Designing a small binder for a protein tyrosine phosphatase

A tryptophan marks this site on a protein tyrosine phosphatase. Together with a second tryptophan, a phenylalanine and a methionine, it forms a greasy patch bordered by charged loops. The binder is a 65-residue miniprotein that lays its second and third helices across this surface.

Target sequence: MFERIIVVCLGNICRSPTAKFMLQQALPNKHVDSAGITAMVRDGKAWEMDAKARAIAEANGYSFAEHRAQQLNRELVANHDLILVMDNEQRNYIGQRYPEALAKTMLLGHWLNKKEIPDPFKRSDEVYQHVFELIEKSCNEWKTKL

Starting binder: QNIELFKEVVREIEKNRGLLTERQRKVLYNAAELRLEDGGDSEKAFEEIKKTIKVIVERNKKKRQ

Computed backbone of the complex, before any changes:
């Protein structure tokens, strides 16, 4: 059905890497990647996964490989069968910038009553934990559809 | 309901079959199939799929000149 999935958030350091690793683990026979709309790439250096987001995932039994932020572009959009975004603002951005991809762009939280997933970056531990739980529940639902 | 909207998308894909690649058709069918499982108002989602078909078709026409 869907073979190539890309999860998108703004910076590609908190939400989309978490979802990418969870989905890849749940769907070992598929290709799962992630990218950012304004990815954290500065002076040619791509940022690693946010330390707090990684720590929470590891505390919950996940083992994440190395991650480097990457900028969403037309090649990535064209090479994936499904694009999963965090909120409707990001979906609207995809529809405006990549109108050919709107049909394959859905919320990560679509099956949780289209729940939008807030940005935890630089917020409290409680927000990071809440966002982690939303992402985990969302990925569990997507596993049953993919 | 969603079944009738899905059938509209299928008709649009098939009308434009020669201007859509096999991969483009597969992605469009898969997107429409997911929306059959939607429990709420899916009319906007199916309209977005039909608009996407038009965008793809127009770009593929330009490639053929």
């Amino acid at each position: 059905m869907f073979e190539r999935i890309i999860v998108v958030c703004l910076g590609n350091i908190c939400r989309s890497p978490t979802a990418k690793f969870m989905l890849q683990q749940a769907l070992p026979n598929k290709h799962v990647d992630s990218a950012g709309i304004t990815a954290m790439v500065r002076d040619g250096k791509a940022w690693e996964m946010d330390a707090k987001a990684r720590a929470i995932a590891e505390a919950n039994g996940y083992s994440f490989a190395e991650h480097r932020a990457q900028q969403l572009n037309r090649e990535l959009v064209a090479n994936h069968d499904l694009i999963l975004v965090m909120d409707n603002e990001q979906r609207n951005y995809i529809g405006q910038r990549y109108p050919e991809a709107l049909a394959k762009t859905m919320l990560l939280g679509h099956w949780l009553n289209k729940k939008e997933i807030p940005d935890p970056f630089k917020r409290s531990d409680e927000v990071y934990q809440h966002v982690f739980e939303l992402i985990e529940k969302s990925c569990n639902e997507w596993k049953t559809k993919l | 309901q969603n079944i009738e909207l899905f059938k509209e998308v299928v008709r649009e894909i098939e009308k434009n079959r020669g201007l859509l690649t096999e991969r483009q058709r597969k992605v469009l069918y898969n997107a429409a199939e997911l929306r059959l499982e939607d429990g709420g108002d899916s009319e906007k989602a199916f309209e977005e799929i039909k608009k996407t078909i038009k965008v793809i078709v127009e770009r593929n026409k330009k490639k053929r000149q």

All structures and outcomes here are computed, and no statement about binding has been checked by experiment. Each round mutates the running best, initially the starting binder, and is compared with it. Mutated residues always belong to the binder.

1. Problem: V27, on helix 2, rests against target D81 and K104. What does V27->I do? Solution: The modelled interaction gets stronger, and I27 is carried forward. It keeps both partners, while binder R23 now lies near target K104 instead of R4. The extra carbon probably fills the space beside those loop residues better.

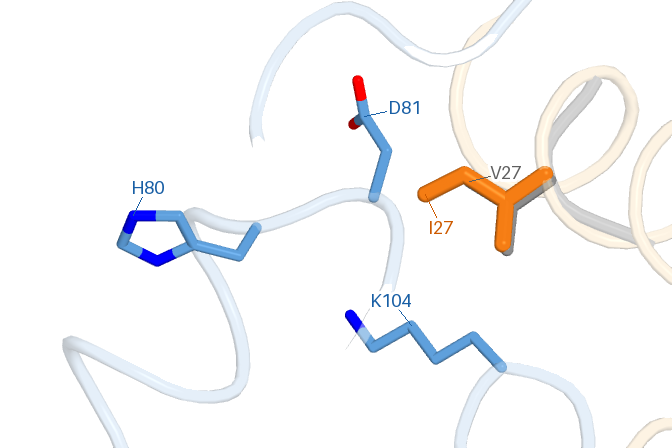
V27->I beside target H80, D81 and K104, with the old side chain gray, the new one orange and target residues blue. Dashes in these pictures mark polar contacts in a single prediction; some don't hold up in repeat predictions, and the text doesn't count them.

2. Problem: On helix 2, R23 forms a salt bridge with target D81 and hydrogen bonds to the backbone of A78 and N79. E37 touches target W111 and pairs with K145. How does R23->F + E37->F fare? Solution: The modelled interaction gets far weaker, with no reliable placement for the binder. Phenylalanine cannot replace either charge pair, though the cost cannot be divided between the mutations.

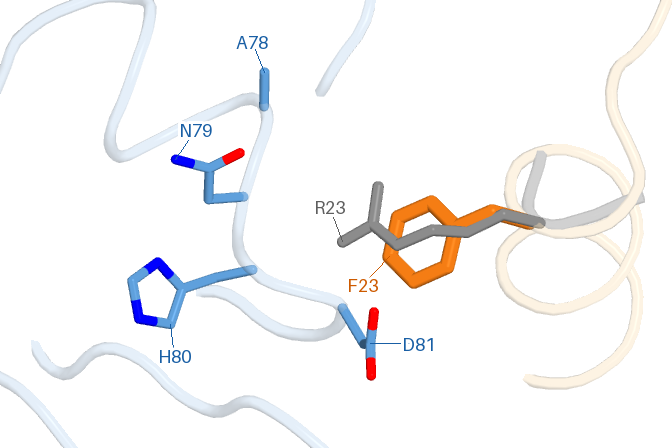
R23->F, overlaid on the earlier pose, with target A78, N79, H80 and D81.

3. Problem: I56, on helix 3, leans on target E100. Does I56->L matter? Solution: The modelled interaction is essentially unchanged, so I56 stays. Leucine touches E100 too, suggesting that either branching pattern can cover the glutamate's carbon chain.

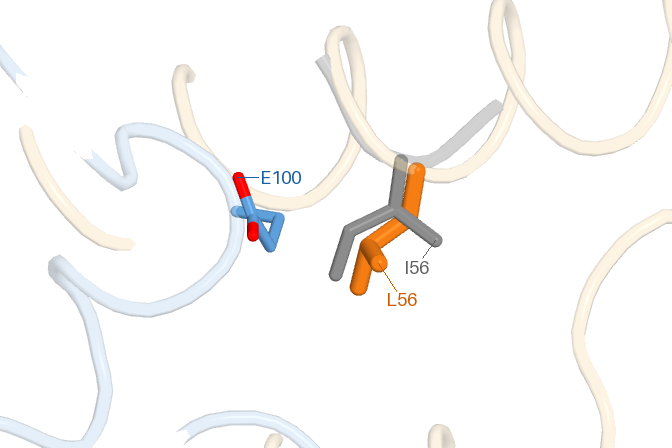
I56->L next to target E100.

4. Problem: L34, on helix 2, nestles among target F2, M106, W111 and W142. What follows from L34->R? Solution: A much weaker modelled interaction results, and the binder's position becomes uncertain. Burying a charge among these nonpolar side chains is probably costly, because it must give up its surrounding water.

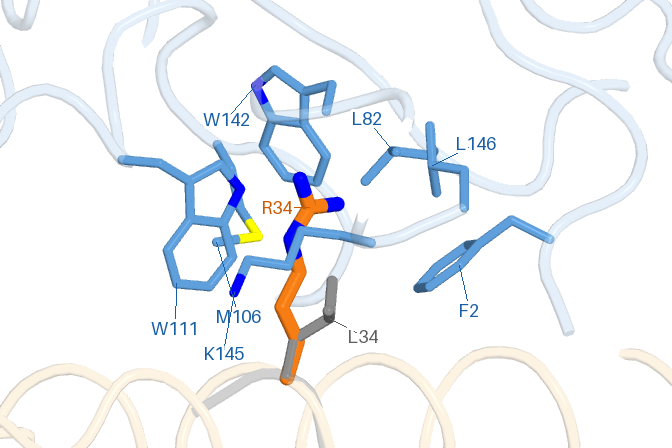
L34->R, overlaid on the earlier pose, among target F2, M106, W111 and W142.

5. Problem: T52, on helix 3, touches target E100 and A103 and hydrogen bonds to the A103 backbone. What about T52->Q? Solution: The modelled interaction weakens sharply. Q52 touches target L102 and A103 but lacks the hydrogen bond, while binder E48 and I49 lose their respective contacts with those residues. The longer side chain may prop the helix away.

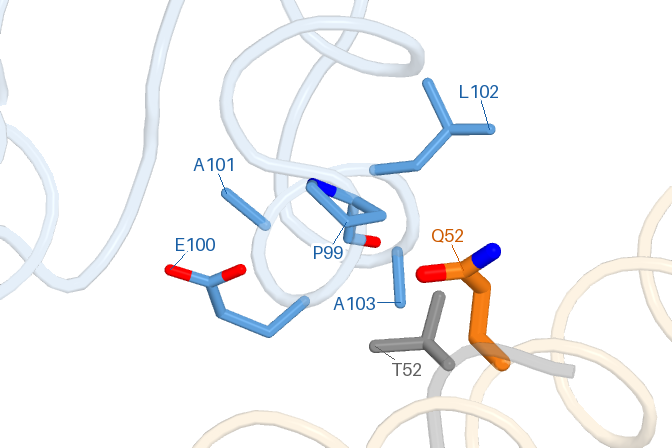
T52->Q with target E100, L102 and A103.

6. Problem: On helix 2, K26 only grazes target M1 and E3, while I27 lies against D81 and K104. What comes of K26->R + I27->T? Solution: The modelled interaction gets weaker. R26 skims M1, T27 keeps only K104, and binder R23 loses its hydrogen bond to target A78. Poorer packing by the smaller, polar threonine is plausible, but R26 may contribute.

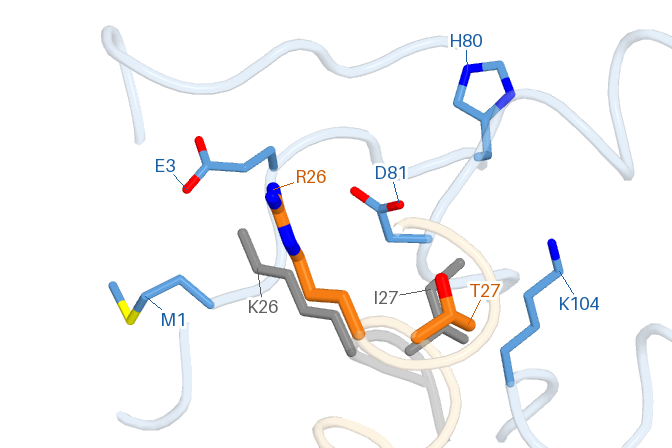
K26->R + I27->T near target M1, E3, D81 and K104.

7. Problem: K26 sits at the rim, just brushing target M1 and E3. What happens with K26->D? Solution: The modelled interaction becomes far weaker, and no dependable pose emerges. Such faint contacts do not explain this. Aspartate might repel E3 or destabilize the helix.

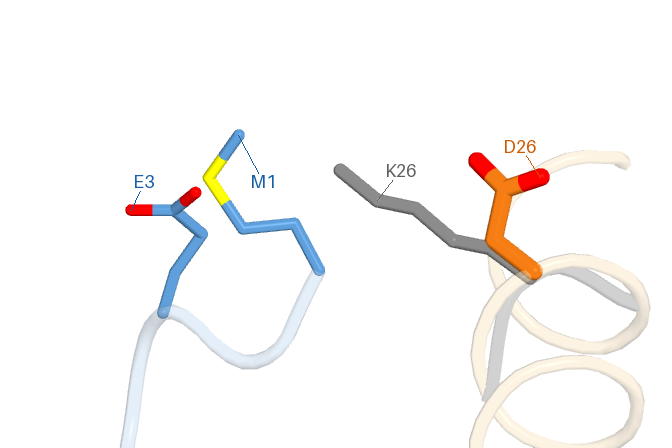
K26->D, overlaid on the earlier pose, near target M1 and E3.

8. Problem: R23 engages target D81 and the backbone of A78 and N79. How does R23->L compare? Solution: It makes the modelled interaction much weaker and leaves the docking unresolved. Leucine has neither a charge nor side-chain hydrogen bond donors, so this single change suggests that arginine's polar tip matters.

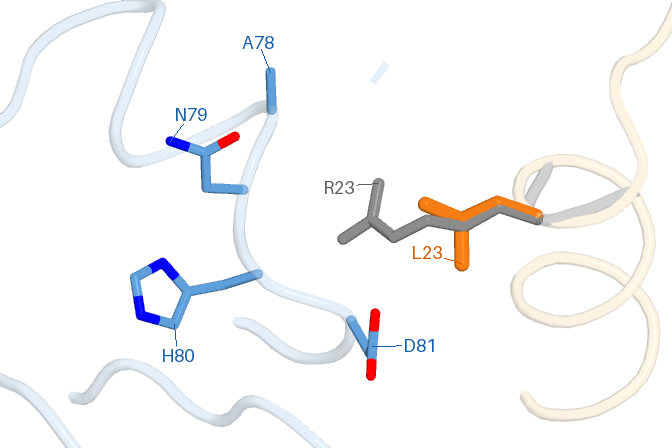
R23->L, overlaid on the earlier pose, with target A78, N79 and D81.

9. Problem: T52 and I56 both touch target E100, and T52 also bonds to the A103 backbone. What is the effect of T52->I + I56->V? Solution: The modelled interaction falls off steeply, without a trustworthy pose. Isoleucine lacks threonine's hydroxyl and valine shortens the reach toward E100, so either could be responsible.

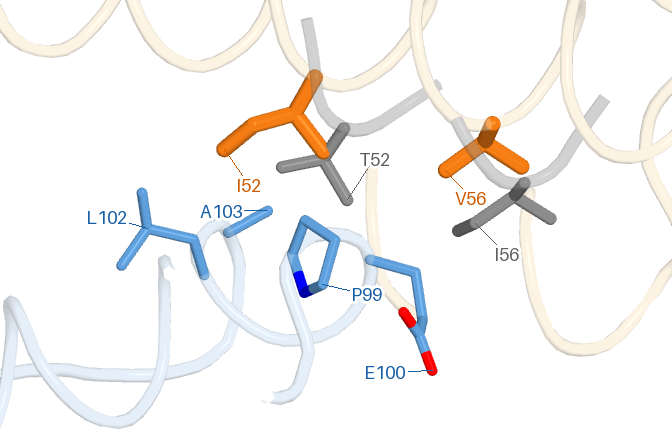
T52->I + I56->V with target P99, E100, L102 and A103.

10. Problem: L34 fills the target's aromatic patch, and E37 touches target W111 and pairs with K145. Where does L34->K + E37->D lead? Solution: To a far weaker modelled interaction, with no settled placement. Lysine probably suffers as arginine did at position 34, although the shorter aspartate may also fall short of K145.

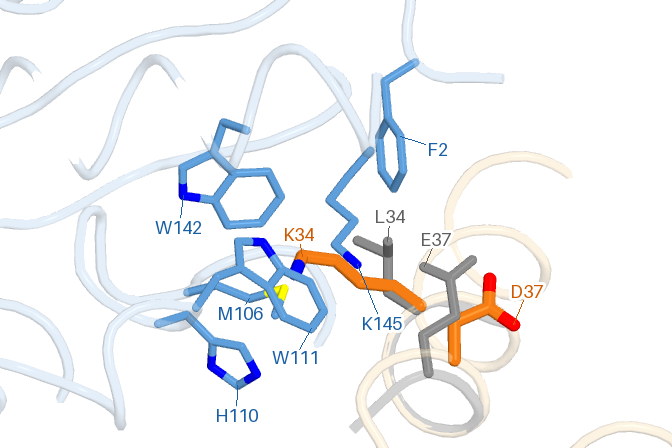
L34->K + E37->D, overlaid on the earlier pose, with target F2, W111, W142 and K145.

11. Problem: A31, in helix 2, touches target A103, and D38, in the following loop, hydrogen bonds to target H110. What does A31->P + D38->A bring? Solution: The modelled interaction is greatly weakened, and the binder cannot be placed with confidence. Proline tends to disrupt helices, and alanine cannot make the side-chain bond to H110. Both may play a part.

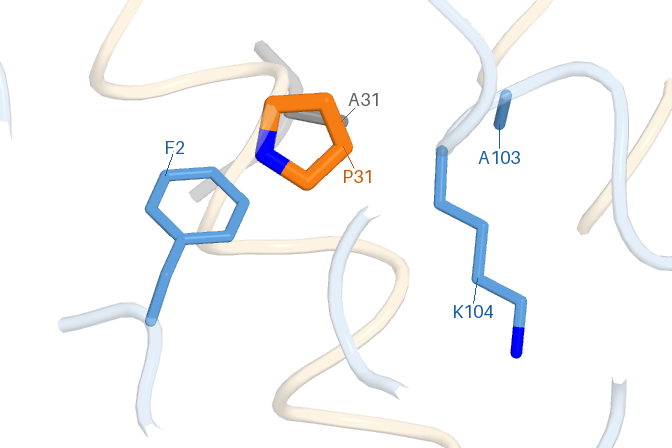
A31->P beside target F2, A103 and K104.

12. Problem: R23 reaches target A78, N79 and D81 through polar contacts. What results from R23->N? Solution: The modelled interaction gets far weaker. N23 makes only glancing contact with D81. Polarity alone seems insufficient, and the site probably calls for arginine's length and charge.

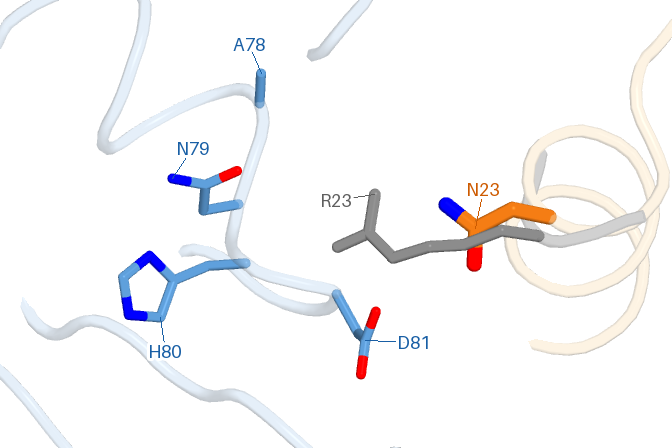
R23->N with target A78, N79, H80 and D81.

13. Problem: L28, on helix 2, lies at the edge of contact with target A103. How does L28->F turn out? Solution: Here the modelled interaction weakens. F28 does press on A103, but binder A31 loses that contact and binder V55 loses target E100. The ring may crowd its neighbours out of position.

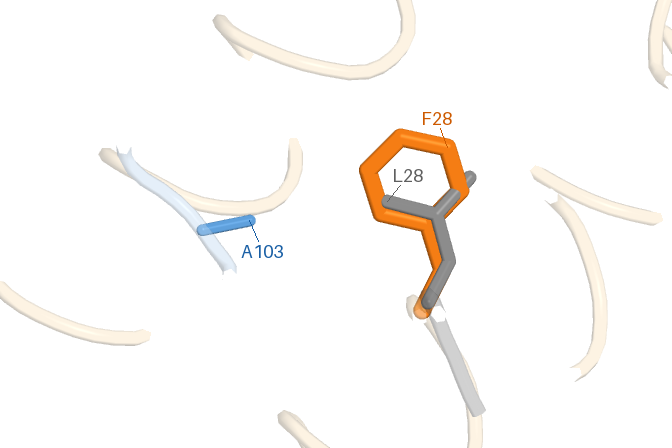
L28->F next to target A103.

14. Problem: A31 touches only target A103, and K44, on helix 3, has no lasting target contact. What does A31->I + K44->Q do? Solution: The modelled interaction gets stronger, and both mutations join the running best. I31 reaches target F2, A103 and K104, while Q44 still has no steady partner. Binder R23 now also rests on target N79 and returns toward R4. Added packing at position 31 is the likelier cause, but neither mutation is tested alone.

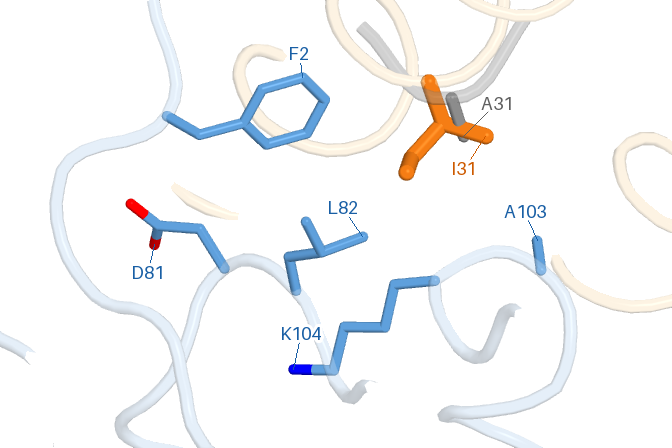
A31->I among target F2, A103 and K104.

15. Problem: With I31 and Q44 in place, T52 still touches target E100 and bonds to the A103 backbone. How does T52->Q fare in this setting? Solution: The modelled interaction is again much weaker. Q52 touches target E100, A101 and A103, and bonds to the backbone of E100 instead. That substitute apparently cannot make up for threonine's close fit at A103.

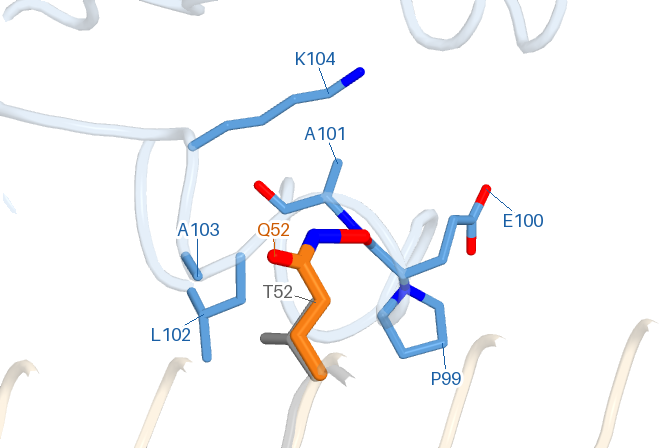
T52->Q with target E100, A101 and A103.

16. Problem: R23 holds its polar network around target D81. R59, on helix 3, rests on target E100 near the similarly charged R74. What follows from R23->A + R59->Y? Solution: The modelled interaction weakens drastically, leaving no credible pose. Losing R23 could be enough, judging by rounds 8 and 12, so tyrosine's effect stays unknown.

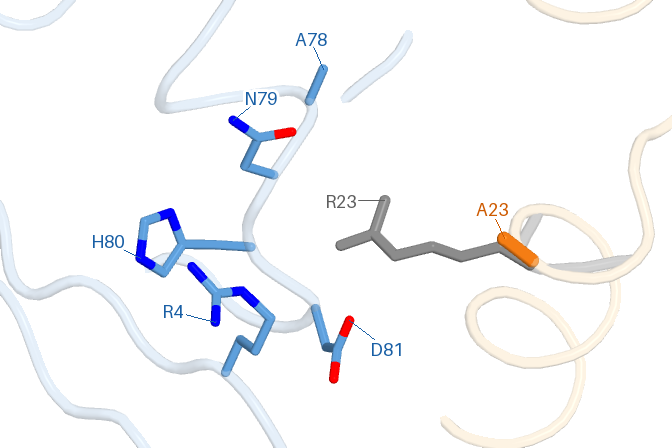
R23->A, overlaid on the earlier pose, with target R4, A78, N79 and D81.

17. Problem: On helix 3, V55 touches target P99 and E100, and R59 touches E100 close to R74. What changes with V55->A + R59->M? Solution: The modelled interaction holds about level, and the running best stands. A55 keeps both partners, and M59 keeps E100 without a like charge near R74. This end of the helix seems tolerant, though opposing effects could cancel.

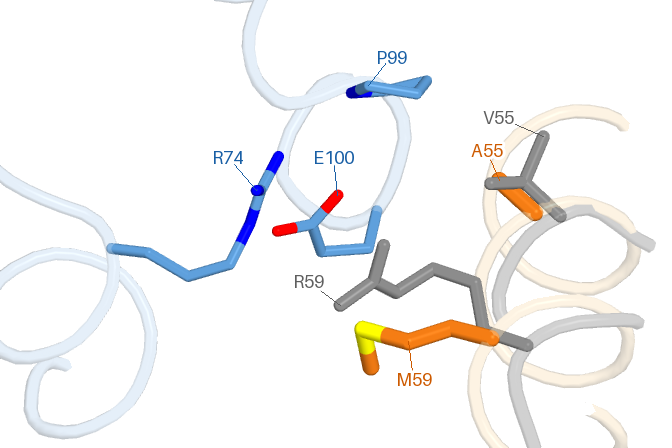
V55->A + R59->M with target R74, P99 and E100.

The best design overall comes from round 14 and carries V27->I + A31->I + K44->Q. Its modelled interaction is far stronger than the starting binder's, and its interface is predicted with confidence.

Final binder: QNIELFKEVVREIEKNRGLLTERQRKILYNIAELRLEDGGDSEQAFEEIKKTIKVIVERNKKKRQ

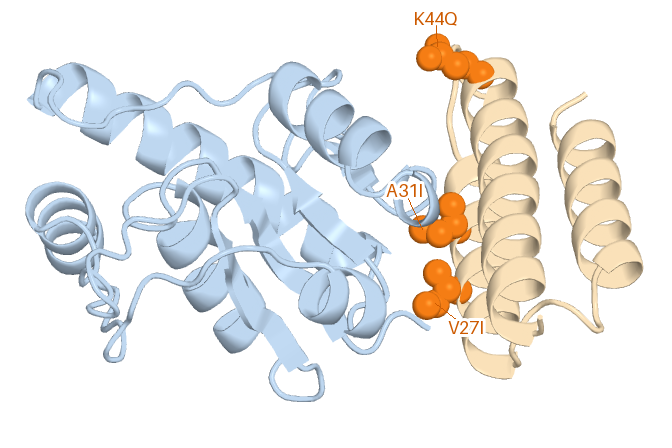
The final complex, with the target pale blue, the binder pale orange and side chains that differ from the start as orange spheres.

For this target, the predictions favor three anchors on the binder. Arginine at 23 pairs with target D81 and bonds to the A78 and N79 backbone. Nonpolar leucine at 34 sits among target F2, M106, W111 and W142. Small, hydroxyl-bearing threonine at 52 fits against the target's A103 backbone. Between the first two, the predictions favor isoleucine at 27 and probably at 31, covering target D81, K104, F2 and A103. Binder positions 55, 56 and 59, over target E100, appear more flexible in what they accept.

The predictions argue against shorter or uncharged residues at 23, positive charge at 34, glutamine at 52, aspartate at 26 and a bulky ring at 28. Proline at 31 is also suspect, though it appears only in combination.